Scientist: The target is an HPr-rel-A system PqqD family peptide chaperone from Rubrivivax gelatinosus: MLWSFASRPALHLRTWDDDASGIGYDERSGDTFVLGALALELIVMLQERGPLAAAAIVEDLALRLGTVQPSLAVDVDAELGHLAARGFVESLPT

The starting design is a 94-residue minibinder: SRMLLRIIELLKEILRRIKKTDADLSQFFIDFESVKSGIDSILNMLDKLEKDDEEKQRDYLPKFINLVYQMVKIVGDEEAKEMIEEAIRLMENA

The two are predicted to dock like this:
């Protein structure tokens, strides 16, 4: 299963630090919202390098963090589901 | 400028008022354990924006104003509504 950014026009994101949220703005709807750190990272990664499998996402995050957290794969899967429910990402058939 | 800093202070005051309520503002937050933690994250972002240069303040304050305005509409607090309307007037004149 591959994950993709849901092709939203003009999603603008800003962050201030590693553990802080970002502010997102959707020019199409005028909606403004706040993203936690993992959600923000997933969206940025999929915009830049998607489509990706969850395992590839987890591997990349583990490499960048320098450690492998036992919960990382579960956390990534859960957050992708939350983002999909909100329409930010979508799963693609393999 | 003093107008931009006044706007930031108004937004923080409104958010502190909203934080005390039980209004369901979850629609504005992705990847947060609670609305209260999401509001704390906005307050932190505003603290950092307050110290940023004026060009960044002018660029991002309309996004924060829109966010807070939408929250106030849901909460229905008349004092918060007056405060966000004052922030909007200051932004138009800044």
């Amino acid at each position: 299963m591959l994950w993709s950014f849901a092709s939203r026009p003009a999603l603008h994101l800003r962050t201030w630090d590693d553990d802080a949220s970002g502010i997102g703005y959707d020019e199409r709807s005028g909606d403004t919202f706040v993203l936690g750190a993992l959600a923000l990272e997933l969206i940025v990664m999929l915009q830049e390098r998607g489509p990706l499998a969850a395992a590839a996402i987890v591997e990349d995050l583990a490499l960048r963090l320098g450690t492998v957290q036992p919960s990382l794969a579960v956390d990534v899967d859960a957050e992708l589901g939350h983002l999909a429910a909100r329409g930010f990402v979508e799963s693609l058939p393999t | 400028s003093r107008m931009l800093l006044r706007i930031i202070e108004l937004l923080k005051e409104i958010l502190r008022r909203i934080k005390k309520t039980d209004a369901d503002l979850s629609q504005f937050f992705i990847d947060f354990e609670s609305v209260k933690s999401g509001i704390d994250s906005i307050l932190n972002m505003l603290d950092k924006l307050e110290k940023d240069d004026e060009e960044k303040q002018r660029d991002y304050l309309p996004k924060f104003i829109n966010l807070v305005y939408q929250m106030v509409k849901i909460v229905g607090d008349e004092e918060a509504k007056e405060m966000i309307e004052e922030a909007i007037r200051l932004m138009e004149n800044a």

Where do they meet?

Colleague: The binder's loop around Ile30 pairs with the target's backbone at Val34 and Gly36. Its second and third helices cover the target's Trp16 and nearby strands. All structures and binding effects here are computed, not measured.

Scientist: Edited residues are the binder's, and the partners they touch are the target's. What do tyrosines in place of Asp31 and Leu49 do to affinity?

Colleague: Loop residue Asp31 hydrogen-bonds to the backbone of Leu38 and Ala39, near Glu79, while Leu49 in helix 2 touches Trp16. Predicted affinity falls sharply. No reliable complex emerges, so contacts cannot explain why.

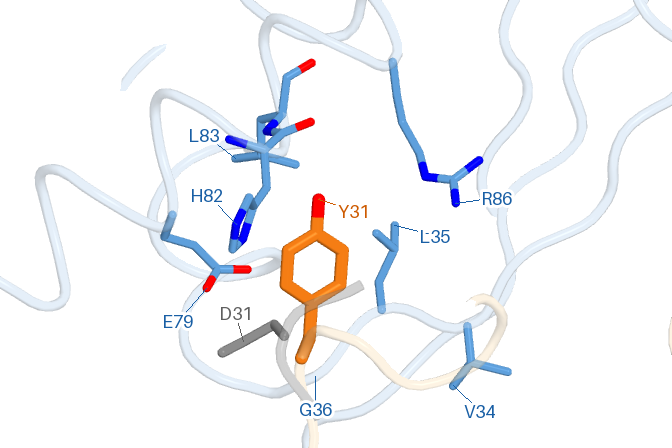
Tyrosine (orange) in place of binder Asp31 (gray), with target Gly36, Glu79 and His82 (blue). Here and below, any dashes link polar atoms that lie close in one sampled model; the text follows the consensus of the predictions, so the two can differ.

Scientist: Would asparagine in place of Asp31 and threonine in place of Ile42, which touches Val34 from helix 2, bind better or worse?

Colleague: Better, by prediction, and this becomes the parent sequence for further edits. Asn31 hydrogen-bonds to Glu79, Thr42 only grazes Val34, and the binder's Met45 now reaches that valine. Relieving repulsion from Glu79 may help, but neither edit is isolated.

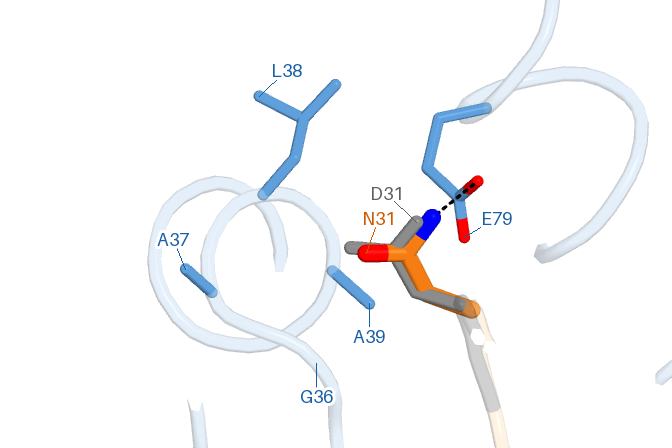
Asparagine in place of binder Asp31, with target Gly36, Ala39 and Glu79.

Scientist: Would glycine in place of Asn31 and valine in place of Thr42, altering those same contacts, compromise the hold?

Colleague: Unlikely; the modelled hold stays about the same, and the parent sequence stands. Gly31 loses the Glu79 bond, while Val42 takes over Val34 from the binder's Met45. The changes may offset each other, or each may matter little.

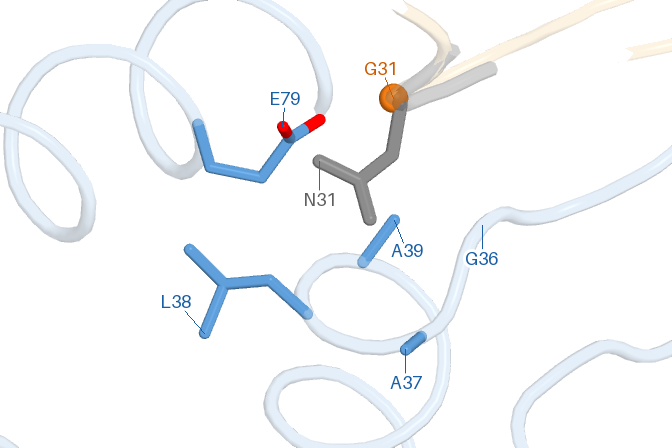
Glycine in place of binder Asn31, with target Gly36 and Glu79.

Scientist: With lysine in place of Asn31, arginine in place of Lys63 and methionine in place of Phe64, would binding remain the same?

Colleague: Asn31 bonds to Glu79; in helix 3, Lys63 touches Tyr25, and Phe64 meets Trp16 and Ile23. Predicted binding drops steeply. Without a dependable structure, the cause remains open.

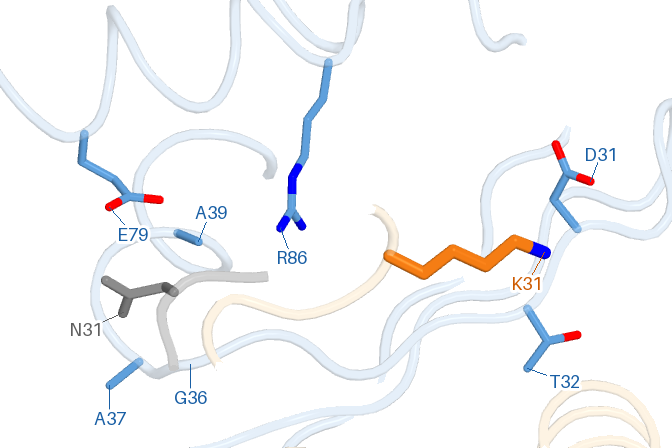
Lysine in place of binder Asn31, overlaid on the parent sequence's pose, with target Gly36, Ala39 and Glu79.

Scientist: Is the binder stickier with valine in place of Ile7, glycine in place of Asn31 and leucine in place of Met45?

Colleague: Ile7 in helix 1 has no lasting target contact, Asn31 bonds to Glu79, and Met45 in helix 2 touches Trp16, Gly22 and Val34. Expected stickiness is essentially unchanged. Val7 stays off the interface, and Leu45 trades Val34 for Ser21. Glycine is tolerated again, suggesting the Glu79 bond is dispensable.

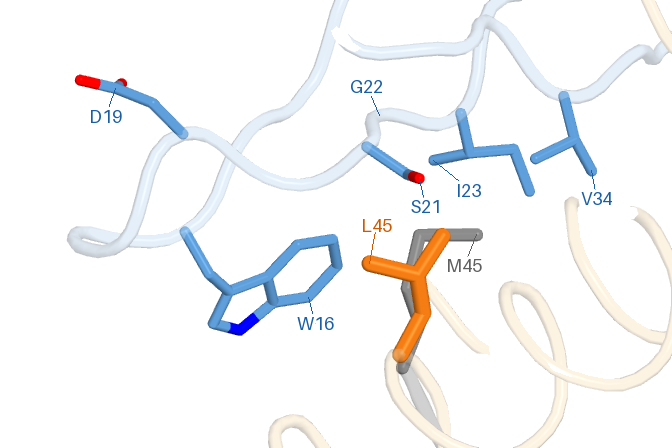
Leucine in place of binder Met45, with target Trp16, Ser21, Gly22 and Val34.

Scientist: Ser41 in helix 2 hydrogen-bonds to Ser21, and Lys63 rests against Tyr25. What do alanine in place of Ser41 and tryptophan in place of Lys63 do to affinity?

Colleague: They raise predicted affinity, and both carry forward. Ala41 only brushes Ser21, but Trp63 spreads across His12, Leu13, Arg14, Ile23, Gly24 and Tyr25. Its broad ring plausibly buries more strand surface than lysine can, although alanine may contribute too.

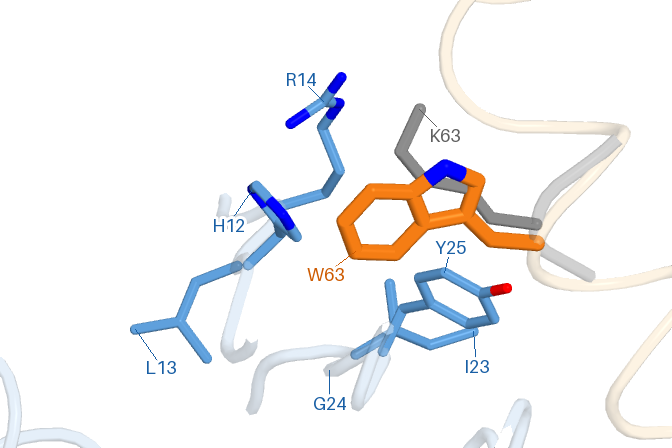
Tryptophan in place of binder Lys63, with target His12, Ile23 and Tyr25.

Scientist: Would a mutant with lysine in place of Gln27 and leucine in place of Met45 bind better or worse?

Colleague: Loop residue Gln27 grazes Arg86, while Met45 touches Trp16, Ser21, Gly22 and Val34. Binding is predicted to be about the same, so neither edit is kept. Lys27 makes a backbone hydrogen bond with Arg86, and Leu45 exchanges Val34 for Asp19, apparently with little net benefit.

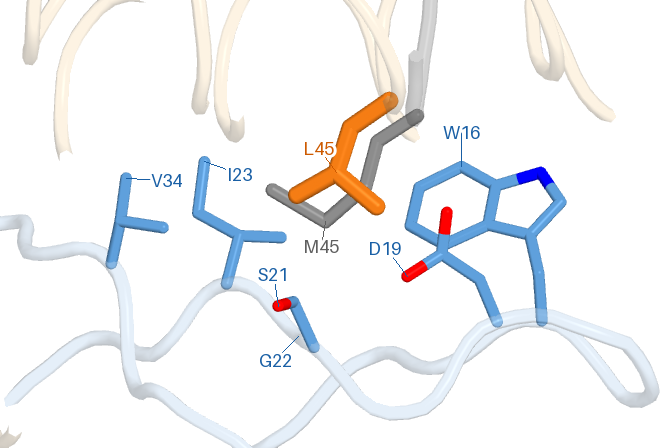
Leucine in place of binder Met45, with target Trp16, Asp19 and Val34.

Scientist: Would methionine in place of Phe28 and glutamate in place of Asn66 compromise the hold?

Colleague: Phe28 in the loop pairs backbones with Val34; Asn66 in helix 3 hydrogen-bonds to Thr32 and the Gly30 backbone. The computed hold hardly changes. Met28 preserves the pairing, Glu66 merely skims Thr32, and the binder's Leu67 gains Phe33. Asn66's bonds seem expendable here.

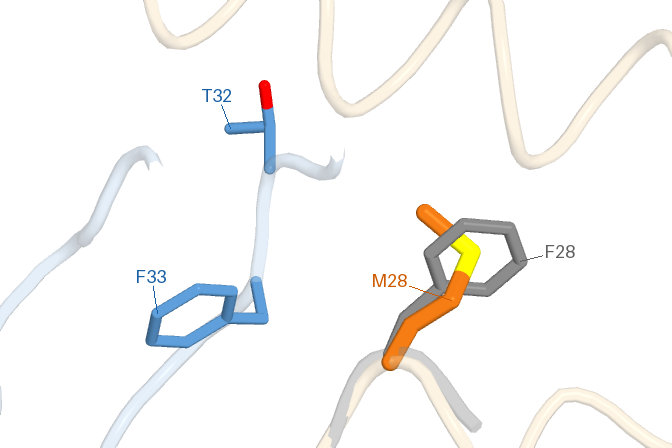
Methionine in place of binder Phe28, with target Thr32 and Phe33.

Scientist: With threonine in place of Ile30, glutamate in place of Ala41 and tyrosine in place of Phe64, would binding remain the same?

Colleague: Ile30 nestles among Phe33, Leu35, Arg86 and Phe88, Ala41 brushes Ser21, and Phe64 meets Trp16 and Ile23. Predicted binding decreases. Thr30 bonds to Arg86 but loses both phenylalanines, Glu41 bonds to Ser21 but approaches negatively charged Asp19, and Tyr64 keeps the same partners. Lost hydrophobic packing and charge repulsion are both plausible causes.

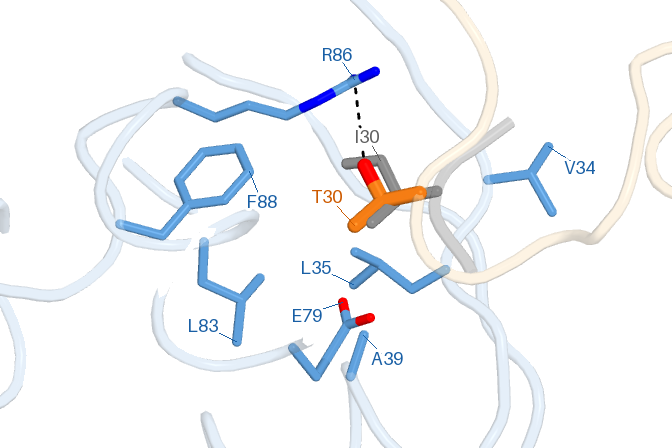
Threonine in place of binder Ile30, with target Leu35, Arg86 and Phe88.

Scientist: Is the binder stickier with phenylalanine in place of Ile30, aspartate in place of Asn31 and glutamate in place of Asp59?

Colleague: Ile30 occupies that hydrophobic patch, Asn31 bonds to Glu79 and the Leu38 and Ala39 backbone, and Asp59 in helix 3 forms a salt bridge with Arg14. Modelled stickiness stays level. Phe30 adds His82 and Leu83, the binder's Asp31 adds a bond to the Ala37 backbone but faces Glu79's like charge, and Glu59 leaves Arg14. Gains and losses may cancel.

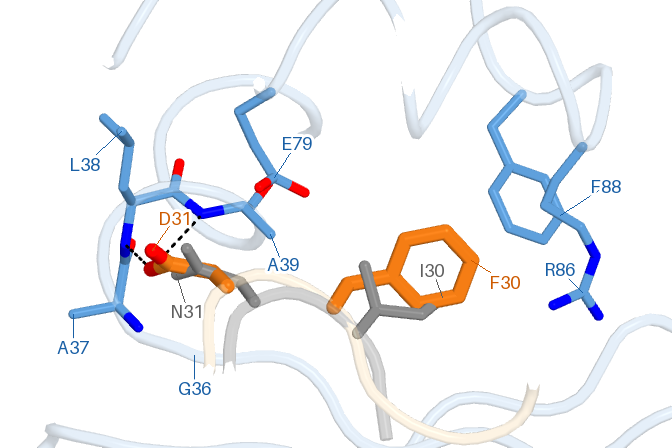
Phenylalanine and aspartate in place of binder Ile30 and Asn31, with target Ala37, Glu79 and Phe88.

Scientist: What do alanine in place of Phe28 and methionine in place of Asn31 do to affinity?

Colleague: Phe28 pairs with Val34, and Asn31 bonds to the start of the target helix at Leu38 and Ala39. Predicted affinity falls. Ala28 keeps its pairing, but Met31 lies against Leu38, Asp75 and Glu79 without hydrogen bonds. Since glycine is tolerated there, bulk may matter more than lost bonds, though removing Phe28's ring could also cost.

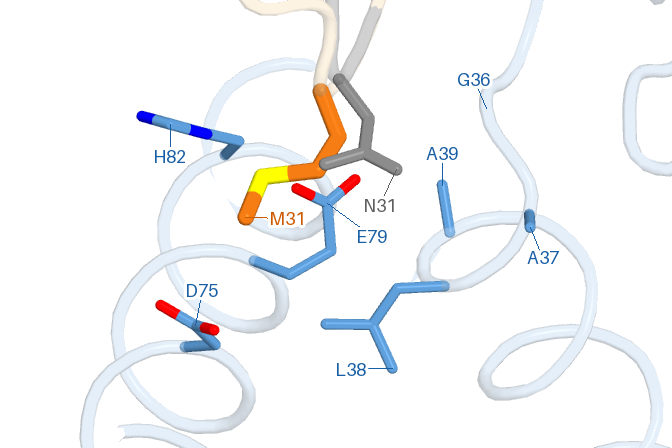
Methionine in place of binder Asn31, with target Leu38, Asp75 and Glu79.

Scientist: Would aspartate in place of Asn31 and tryptophan in place of Tyr60 bind better or worse?

Colleague: Asn31 caps that target helix, while Tyr60 in helix 3 touches Arg14 and Trp16 and bonds to the Thr15 backbone. Predicted binding is about equal, so the parent sequence stays. Aspartate also caps the helix, and Trp60 touches Thr15 without the bond. Aspartate's good fit to exposed backbone amides may offset its repulsion from Glu79.

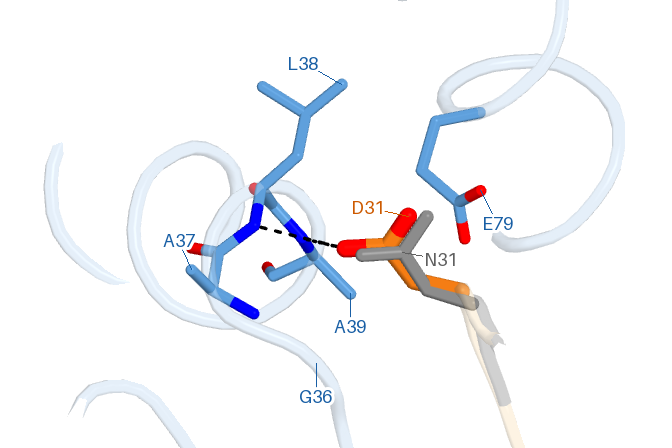
Aspartate in place of binder Asn31, with target Ala37, Leu38, Ala39 and Glu79.

Scientist: Would tyrosine in place of Gln27, leucine in place of Met45 and valine in place of Lys56 compromise the hold?

Colleague: Gln27 grazes Arg86, Met45 touches Trp16, Ser21, Gly22 and Val34, and Lys56 in helix 3 meets Trp16. The hold is predicted to tighten, making this the parent sequence. Tyr27 lies against Phe33, hydrogen-bonds to the target's Asp31 and makes a backbone bond with Arg86. Leu45 retains Trp16 and Gly22, and Val56 makes only glancing contact. Tyrosine is a plausible contributor, since earlier Leu45 mutants show no gain, but it is not isolated.

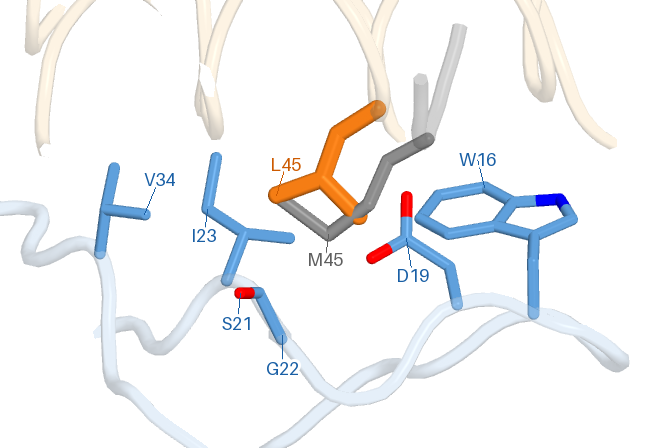
Leucine in place of binder Met45, with target Trp16 and Gly22.

Scientist: Leu45 touches Trp16 and Gly22, and Tyr60 now rests on Arg14. With methionine in place of Leu45 and tryptophan in place of Tyr60, would binding remain the same?

Colleague: No, it is computed to decrease. Met45 adds Ile23 and Val34, and Trp60 adds Thr15 and Trp16, but the binder's Ile30 loses Leu35 and its Thr42 loses Val34. Both new residues are tolerated in earlier settings, so the contacts offer no clear explanation.

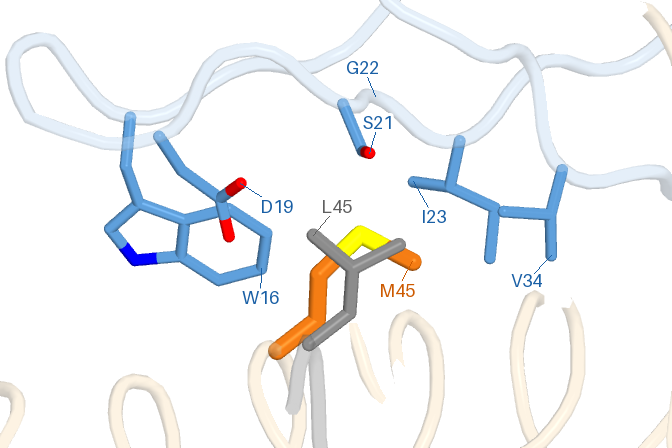
Methionine in place of binder Leu45, with target Trp16, Ile23 and Val34.

Scientist: Leu45 and Leu49 both lean on Trp16. Would proline in place of Leu45 and tyrosine in place of Leu49 make the binder stickier?

Colleague: No, it is predicted to be far less sticky, with no trustworthy bound arrangement. Proline may disrupt helix 2, although Tyr49, also present in an earlier large loss, is suspect too.

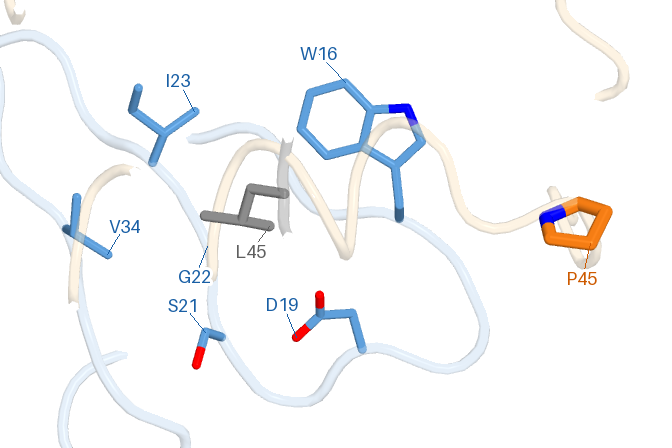
Proline in place of binder Leu45, overlaid on the parent sequence's pose, with target Trp16 and Gly22.

Scientist: What do asparagine in place of Trp63 and leucine in place of Asn66 do to affinity?

Colleague: Trp63 covers the strands around His12 and Tyr25, and Asn66 bonds to Gly30 and Thr32. Expected affinity drops. Asn63 offers only a hydrogen bond to Arg14, while Leu66 touches Tyr25. Losing the ring seems the likelier cause, because the glutamate mutant tolerates losing Asn66's bonds.

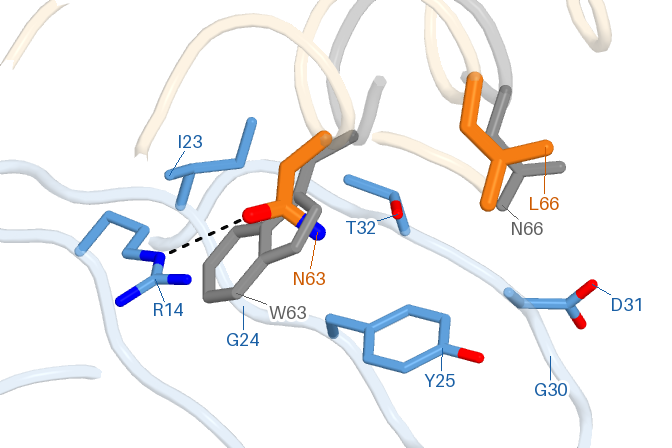
Asparagine and leucine in place of binder Trp63 and Asn66, with target Arg14, Tyr25 and Thr32.

Scientist: Would arginine in place of Phe28, valine in place of Asp52 and aspartate in place of Tyr60 bind better or worse?

Colleague: Phe28 pairs with Val34, loop residue Asp52 bonds to Arg14 and Trp16, and Tyr60 rests on Arg14. The prediction is far worse. Val52 loses its partners, though Arg28 forms a salt bridge with the target's Asp31, and Asp60 with Arg14. Charges are costly to pull from water, so these bridges may not repay the lost interactions.

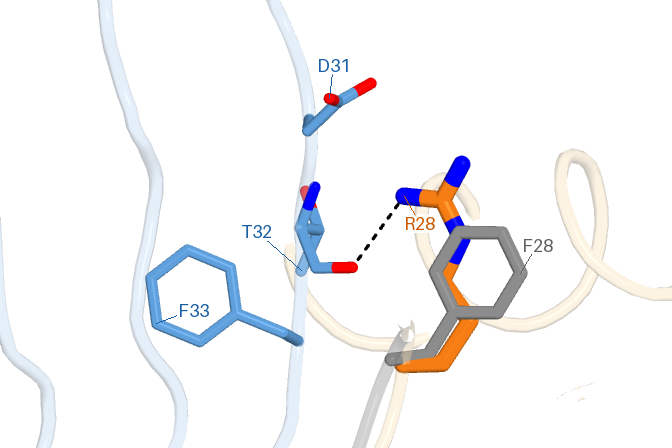
Arginine in place of binder Phe28, with target Asp31, Thr32 and Phe33.

Scientist: Would leucine in place of Phe28, isoleucine in place of Val56 and glutamate in place of Leu67 compromise the hold?

Colleague: Phe28 pairs with Val34, Val56 skims Arg14 and Trp16, and Leu67 in helix 3 touches Thr32. The modelled hold weakens. Ile56 changes little and Glu67 bonds to Thr32, but Leu28 loses the pairing, and the binder's Tyr27 leaves the target's Asp31 and Phe33. A displaced loop may be responsible.

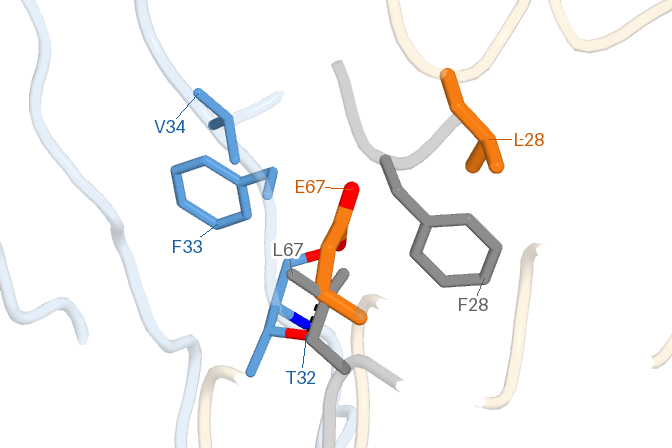
Glutamate and leucine in place of binder Leu67 and Phe28, with target Thr32, Phe33 and Val34.

Scientist: With threonine in place of Ser26, methionine in place of Ile30 and arginine in place of Asn31, would binding remain the same?

Colleague: In the loop, Ser26 makes a backbone bond with Arg86, Ile30 sits by Phe33 and Phe88, and Asn31 caps the target helix. Predicted binding decreases. Thr26 disengages, Met30 trades Phe33 for Leu83, and Arg31 gives up the cap for a salt bridge with Asp75. Bulk at binder position 31 may again contribute.

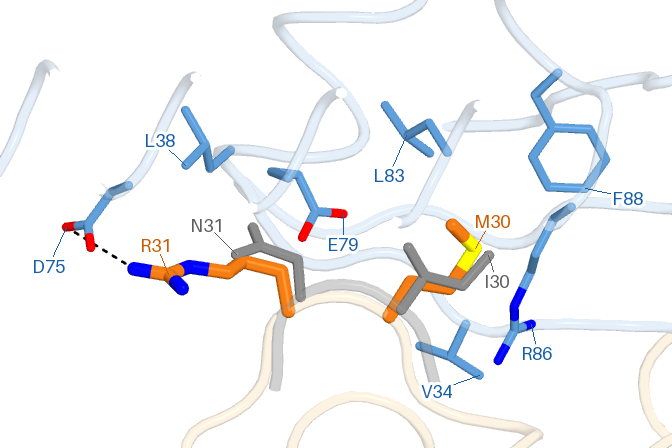
Methionine and arginine in place of binder Ile30 and Asn31, with target Asp75, Leu83 and Phe88.

Scientist: Which design is best overall?

Colleague: The one carrying Tyr27, Asn31, Ala41, Thr42, Leu45, Val56 and Trp63, predicted to bind far better than the start: SRMLLRIIELLKEILRRIKKTDADLSYFFINFESVKSGIDATLNLLDKLEKDDEEVQRDYLPWFINLVYQMVKIVGDEEAKEMIEEAIRLMENA

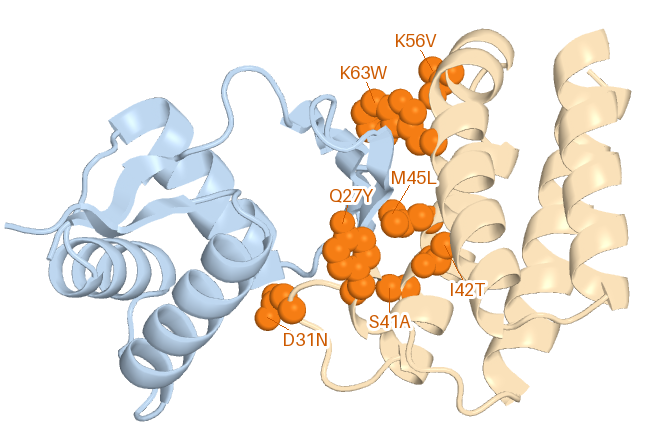
The final complex, with the target pale blue, the binder pale orange and side chains differing from the start as orange spheres.

Scientist: What does this target want from a binder?

Colleague: The predictions favor a loop paired with the target's backbone at Val34 and Gly36. Within that binder loop, they favor tyrosine at 27, phenylalanine or methionine at 28, and hydrophobic isoleucine or phenylalanine at 30. Position 31 suits something compact: asparagine or aspartate can cap the target helix, and glycine is tolerated. On the binder's helices, they favor tryptophan at 63 across the target's strands, and nonpolar side chains at 45, 49 and 64 around the target's Trp16.

They disfavor bulky residues at binder position 31, small polar ones at 30 or 63, proline at 45, tyrosine at 49, and trading packing for salt bridges. Because every mutant combines edits, each preference remains an inference.